Q: The target is a bacterial regulatory protein with this sequence: MKRIPVDTTKLRILAAGQPAPATNPDGSPRLNRAGQALTNVPVLVLAEGGRPESVNVRVPSPVPPLGDLAPLRFTGLVAWHWTLDNGRSGVSLTAEAVHVDGAPKAASAGSR

The starting minibinder is: DPEEEQERLRRSVARSFRRYLEKLLREGDLAAMKKLKKLAEKFSGELRAELVRMVDRYIREARRRQ

Predicted structure:
Amino acid sequence: MKRIPVDTTKLRILAAGQPAPATNPDGSPRLNRAGQALTNVPVLVLAEGGRPESVNVRVPSPVPPLGDLAPLRFTGLVAWHWTLDNGRSGVSLTAEAVHVDGAPKAASAGSR
Amino acid sequence: DPEEEQERLRRSVARSFRRYLEKLLREGDLAAMKKLKKLAEKFSGELRAELVRMVDRYIREARRRQ
């Protein structure tokens, strides 16, 4: 098991593009083990003094509307290190949910 | 205020780029600056222009110091 919880207390995570359905290479919907459809959330990750990074975080659909550069908070953010047979490796990010920090969440939940 | 909040977010991104570029300049790491320029080019609008101009300025300074 190669899941590593990500400590975000010293990171700023900002929306960096439109969330989009995650798909397998053949175009079919990507699902988690519970059968939930997944959404790719492109983000910019900023750490003090560190390299700014552009990555995708996969979360179960649906994802609330995200404004440009909206500050984001992820629930259960983990990193997965993977290696393919051809020697290529990388890190994938997943989370259980995404929220916009400091924005009115009630708009996505309906009327007040 | 939504426009003020957006400007604050843009400032935060610019500060992060500047801090990292200062580190790269101290290290003389021109290759990393060029890689950061490619990231800057993924932005749009005024922020993209600001970030690209900033990275180019640091690249010029790094080359001058070599």
């Amino acid at each position: 098991m190669k899941r590593i919880p990500v400590d975000t207390t010293k990171l700023r995570i900002l929306a960096a593009g439109q969330p989009a359905p995650a798909t397998n290479p053949d175009g079919s919907p990507r699902l988690n083990r519970a059968g939930q459809a997944l959404t790719n959330v492109p983000v910019l990750v900023l750490a003090e003094g560190g390299r700014p990074e552009s990555v995708n975080v996969r979360v179960p659909s649906p994802v609330p509307p995200l404004g440009d550069l909206a500050p984001l908070r992820f629930t259960g953010l983990v990193a997965w290190h993977w290696t393919l047979d051809n020697g290529r490796s990388g890190v994938s990010l997943t989370a259980e949910a995404v929220h916009v920090d400091g924005a009115p969440k009630a708009a996505s939940a309906g009327s007040r | 205020d939504p426009e003020e909040e957006q400007e604050r977010l843009r400032r935060s991104v610019a500060r992060s780029f500047r801090r990292y570029l200062e580190k790269l300049l101290r290290e003389g790491d021109l290759a990393a600056m060029k890689k950061l320029k490619k990231l800057a080019e993924k932005f749009s609008g005024e922020l993209r222009a600001e970030l690209v101009r900033m990275v180019d300025r640091y690249i010029r300074e790094a080359r001058r110091r070599q």

A: All structures and binding effects here are computed, not measured, and may be mistaken.

Q: Should a binder with leucine in place of Tyr20, lysine in place of Leu39, glutamate in place of Lys42 and isoleucine in place of Leu47 go into affinity maturation?

A: No; predicted binding falls sharply. In the parent, the starting design, Tyr20 lies against target Gly50, Arg51 and Pro52, and Leu39 also meets that proline. Lys42 and Leu47 only graze the target. Losing a ring and adding charge beside Pro52 could both hurt, but the mutant has no reliable pose to inspect.

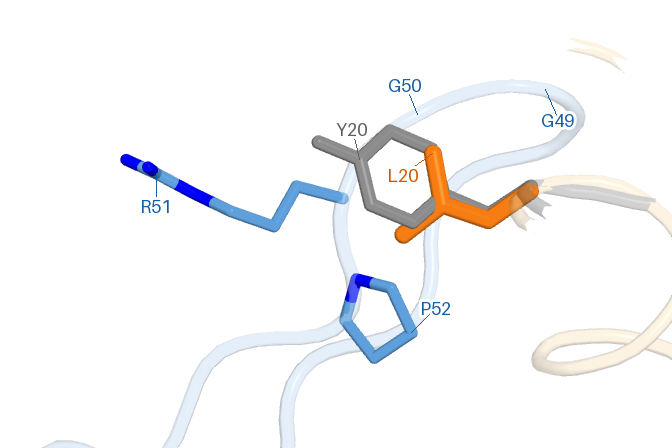
Leucine in place of Tyr20, overlaid on the parent's pose near target Gly50, Arg51 and Pro52, with old side chains gray, new ones orange and target residues blue. Here and below, any dashes link polar atoms that lie close in one sampled model; a bond that most other predictions lack is treated as absent in the text.

Q: How would binding shift with phenylalanine in place of Leu36 and serine in place of Leu39?

A: It would likely weaken greatly. Both leucines, on the binder's second helix, cover target Pro52. The mutant's placement is uncertain, but phenylalanine may crowd the proline while serine leaves it exposed.

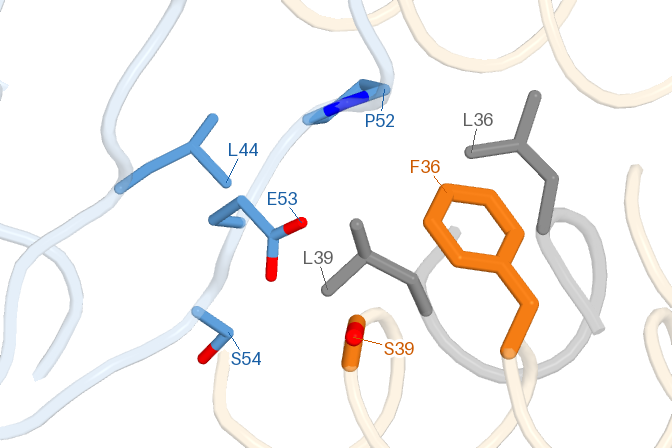
Phenylalanine at 36 and serine at 39, near target Pro52 and Ser54.

Q: Is the mutant with lysine in place of Arg19 and tyrosine in place of Leu39 a stronger binder?

A: No, it is predicted to be far weaker, with no dependable pose. Lysine could in principle keep Arg19's salt bridge to target Glu48, so suspicion falls more on the bulky tyrosine beside target Pro52.

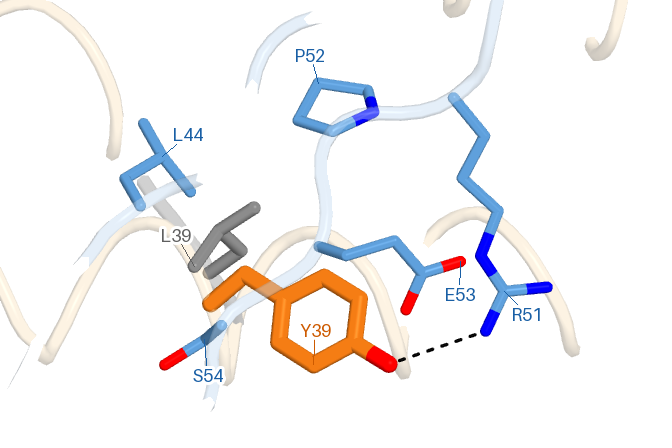
Tyrosine in place of Leu39, near target Leu44 and Pro52.

Q: Should isoleucine in place of Gln6 and tyrosine in place of Leu36 go forward?

A: No; they seem to undermine binding badly, leaving the docking uncertain. Isoleucine's side chain cannot reproduce Gln6's hydrogen bond to the backbone of target Asp68, and tyrosine may be too large for Leu36's spot on target Pro52.

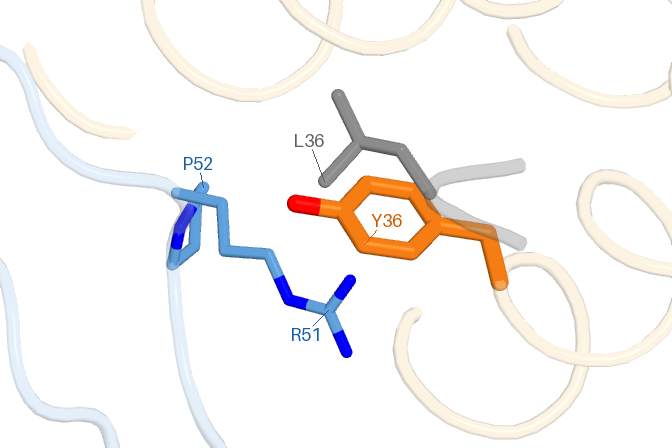
Tyrosine in place of Leu36, near target Arg51 and Pro52.

Q: What would isoleucine in place of Arg8 and tyrosine in place of Val13 do to binding?

A: It would probably drop steeply, and no clear pose emerges. Arg8 has no lasting contact, whereas Val13 nestles against target Leu44 and Leu69. A large ring there might prop the binder's first helix off this hydrophobic patch.

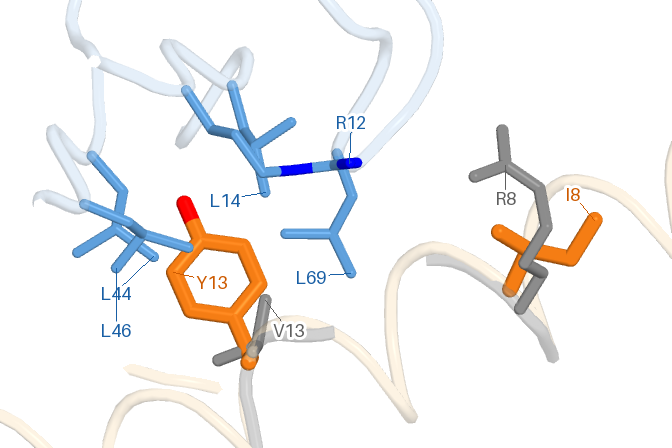
Isoleucine at 8 and tyrosine at 13, overlaid on the parent's pose near target Arg12, Leu44 and Leu69.

Q: Is the binder stronger with phenylalanine in place of Leu9, glutamine in place of Arg10, histidine in place of Arg19 and aspartate in place of Tyr20?

A: No, it is expected to be much weaker. Arg10 is marginal, but the other mutations alter Leu9's packing on target Leu69 and Pro71, the salt bridge to target Glu48, and the ring over the target's Pro52 loop. Without a trustworthy pose, their effects cannot be separated.

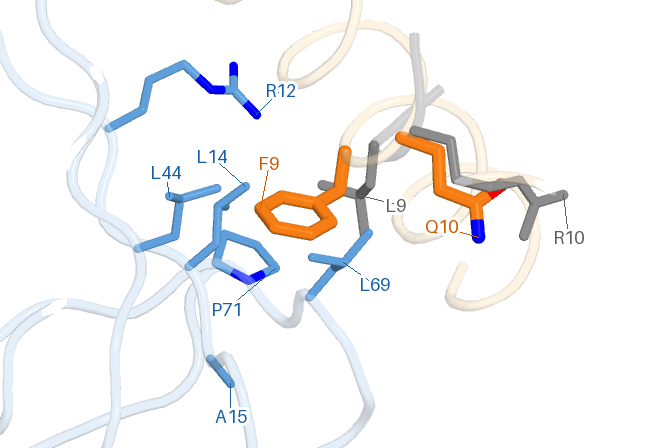
Phenylalanine at 9 and glutamine at 10, overlaid on the parent's pose near target Leu69 and Pro71.

Q: Do lysine in place of Leu9 and serine in place of Leu39 belong in the next round?

A: No; modelled binding suffers heavily, and the mutant finds no convincing position. One leucine rests on target Leu69 and Pro71, the other on target Pro52. Polar replacements probably give up hydrophobic burial at both sites.

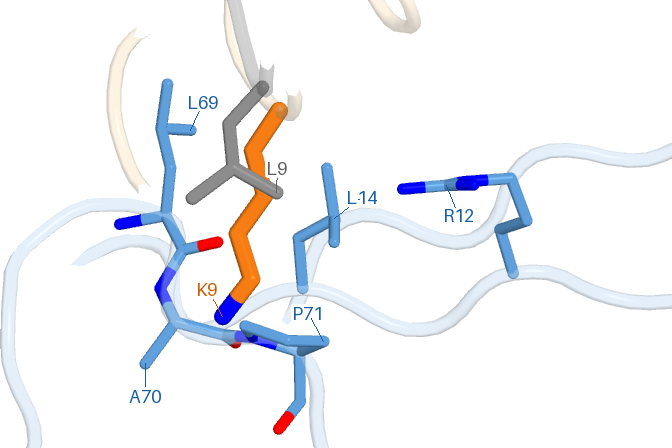
Lysine in place of Leu9, overlaid on the parent's pose near target Leu14, Leu69 and Pro71.

Q: How would binding respond to phenylalanine in place of Leu39 and leucine in place of Phe43?

A: It would likely be far weaker. In the parent, Leu39 touches target Pro52, while Phe43, in a binder loop, leans on target Leu44. Swapping them preserves hydrophobicity yet yields no credible pose, which suggests that shape matters too.

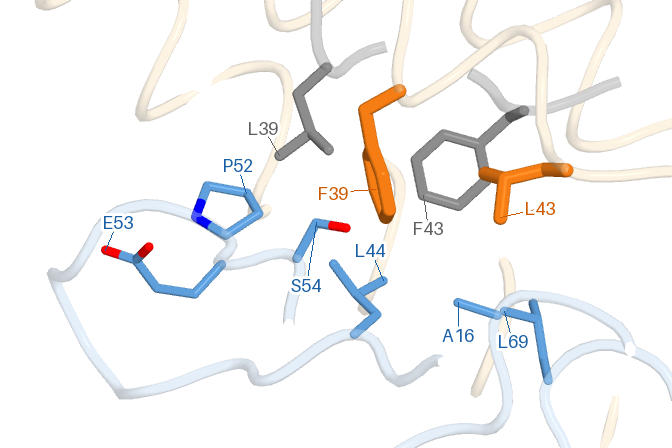
Phenylalanine at 39 and leucine at 43, near target Leu44 and Pro52.

Q: Is the mutant with isoleucine in place of Leu9 and leucine in place of Phe43 a stronger binder?

A: Yes, it is predicted to be much stronger, and it becomes the parent. Ile9 keeps target Pro71 and trades target Leu69 for Leu14. Leu43 only brushes target Ala16 and Leu44, but binder Leu39 now reaches target Glu53 and Ser54, and binder Leu47 settles on target Leu69. Meanwhile, Val13 leaves target Leu69, Tyr20 leaves target Gly50, and Arg19's salt bridge goes.

The smaller residue at 43 may let the helices reseat, though neither mutation is tested alone. The previous mutant also carries Leu43, so its phenylalanine at 39 looks the likelier problem.

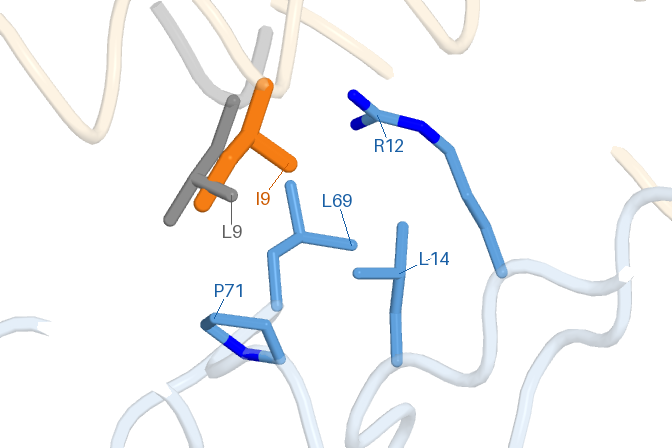
Isoleucine in place of Leu9, near target Leu14, Leu69 and Pro71.

Q: Should this parent take proline in place of Val13, valine in place of Phe17, phenylalanine in place of Leu39 and glutamine in place of Leu43?

A: No; binding seems severely undermined, with no firm pose. Proline may kink the helix where Val13 meets target Leu44 and Leu46. Both Phe17 and Leu39 lie on target Pro52, so their replacements reshape that contact, while glutamine brings polarity near target Leu44.

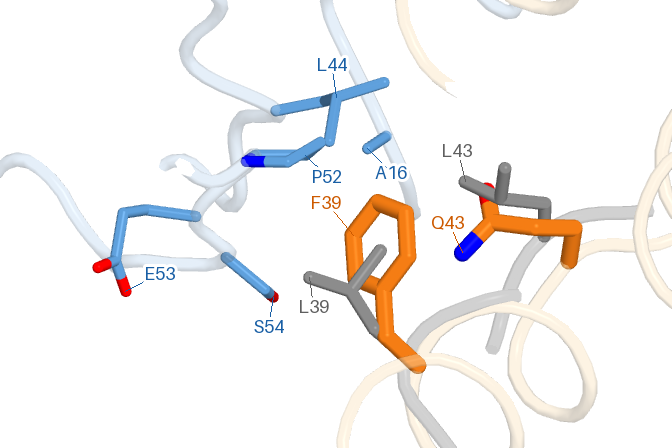
Phenylalanine at 39 and glutamine at 43, overlaid on the parent's pose near target Leu44 and Pro52.

Q: How would binding shift with leucine in place of Phe17, tyrosine in place of Leu39, asparagine in place of Ser44 and methionine in place of Leu47?

A: It would probably weaken a great deal, and the docking becomes unclear. The first two mutations change the cover over target Pro52. The others could disturb Ser44's hydrogen bond to target Asp68 and Leu47's fit against target Leu69.

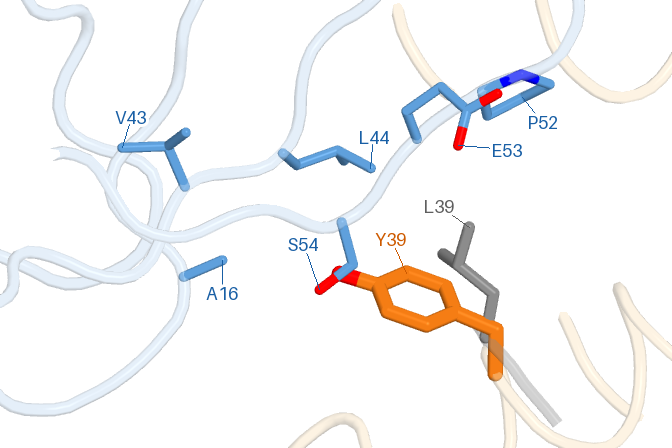
Tyrosine in place of Leu39, overlaid on the parent's pose near target Pro52, Glu53 and Ser54.

Q: Is the binder stronger with arginine in place of Gln6, lysine in place of Val13, isoleucine in place of Phe17 and tryptophan in place of Tyr20?

A: No, it is computed to be far weaker and has no settled pose. Lysine would put charge against target Leu44 and Leu46, a plausible cause. Gln6's bond to target Asp68 and both rings on target Pro52 are also at stake.

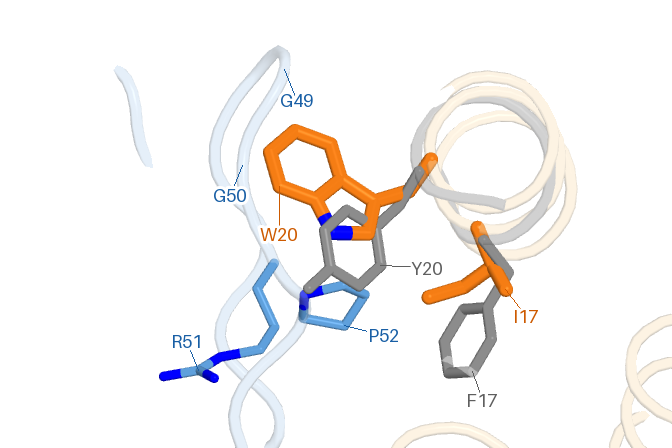
Isoleucine at 17 and tryptophan at 20, overlaid on the parent's pose near target Arg51 and Pro52.

Q: Are isoleucine in place of Gln6, tyrosine in place of Ser12, serine in place of Phe17 and methionine in place of Leu47 worth keeping?

A: No; predicted binding plunges, and the mutant cannot be placed reliably. The parent's hydrogen bonds from Gln6 to target Asp68 and from Ser12 to target Arg12 are probably lost. Serine also offers target Pro52 little surface, and methionine may fit target Leu69 differently.

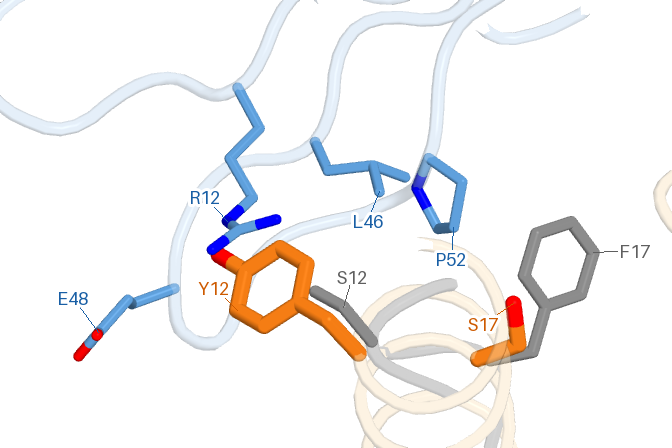
Tyrosine at 12 and serine at 17, overlaid on the parent's pose near target Arg12 and Pro52.

Q: How would binding change with glutamate in place of Ser16, glycine in place of Ala32, glutamate in place of Lys35 and lysine in place of Glu41?

A: It would probably strengthen, and this mutant becomes the parent. Glu16 lies on target Leu46 as the serine does, perhaps offering more surface through its longer side chain. Lys35 has no steady contact in the outgoing parent, whereas Glu35 lightly touches target Arg51, so charge attraction may help. Binder Tyr20 also regains target Gly50. Positions 32 and 41 stay clear of the target, and no single mutation can be credited.

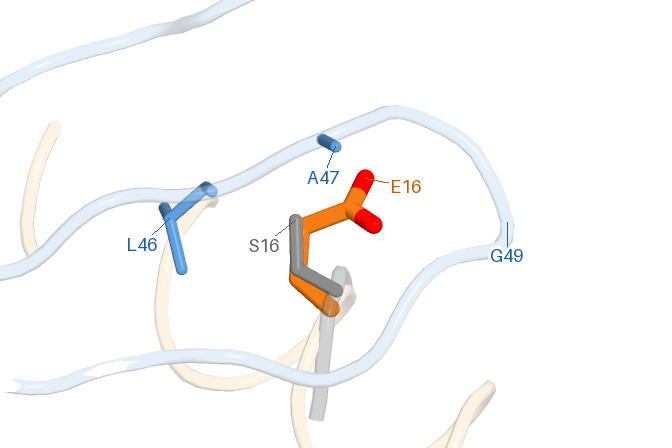
Glutamate in place of Ser16, near target Leu46, Ala47 and Gly49.

Q: Is the mutant with leucine in place of Ile9, leucine in place of Phe17, glutamine in place of Tyr20 and isoleucine in place of Leu39 stronger?

A: No, it is expected to be much weaker, with an uncertain pose. Besides changing Ile9's fit on target Leu14, it replaces three residues around target Pro52. These include Tyr20, which in this parent also hydrogen-bonds to target Arg51. Flat rings stack well on proline, so losing both may be costly.

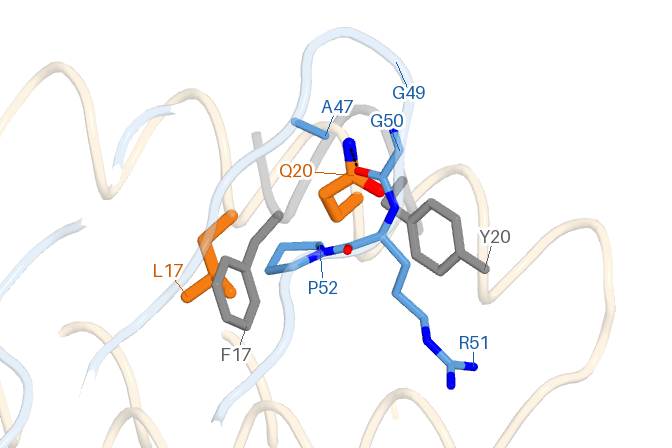
Leucine at 17 and glutamine at 20, near target Gly50, Arg51 and Pro52.

Q: Should alanine in place of Glu27 and glutamine in place of Leu36 go into affinity maturation?

A: They are optional; predicted binding is about the same, and the parent stays. Position 27 makes no steady contact either way. Gln36 only skims target Arg51 and Pro52, where leucine packs against the proline. Binder Lys23 gains a hydrogen bond to the backbone of target Gly49, while binder Leu47 loses target Leu69, changes that may offset each other.

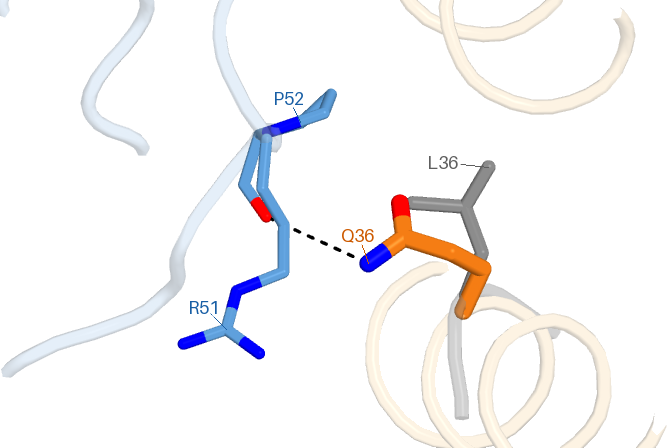
Glutamine in place of Leu36, near target Arg51 and Pro52.

Q: Which design is best overall?

A: The one carrying Ile9, Glu16, Gly32, Glu35, Lys41 and Leu43, which has a confidently modelled interface and is predicted to bind far better than the start: DPEEEQERIRRSVAREFRRYLEKLLREGDLAGMKELKKLAKKLSGELRAELVRMVDRYIREARRRQ

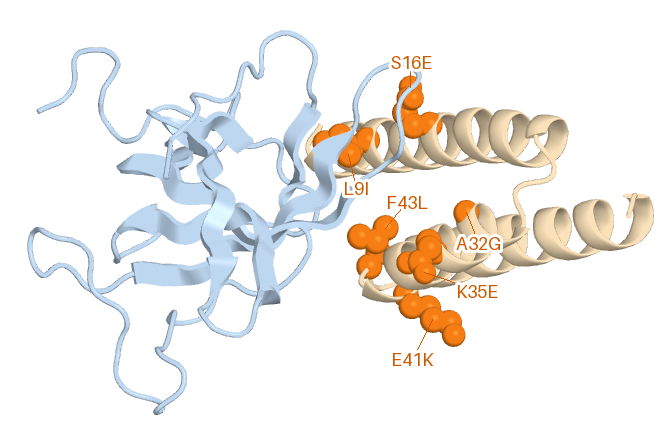
The final complex, with the target pale blue, the binder pale orange and side chains that differ from the start as orange spheres.

Q: What does this target want from a binder?

A: The predictions favor a close hydrophobic fit. Binder Phe17, Tyr20 and Leu39 surround target Pro52, with rings preferred at 17 and 20 and leucine at 39. Position 36 accepts leucine or glutamine. Compact aliphatic residues suit the target's other nonpolar sites: Ile9 on Leu14 and Pro71, Val13 and Leu43 on Leu44, and Leu47 on Leu69.

Polar contacts complete the interface, with binder Gln6 and Ser44 bonding to target Asp68 and binder Ser12 to target Arg12. Glutamates at binder positions 16 and 35 may help.

Because mutations come in groups, the cautions are inferences: avoid aromatic bulk at binder positions 13, 36 and 39, charge at 9, 13 and 39, proline within the first helix, and loss of the rings that face target Pro52.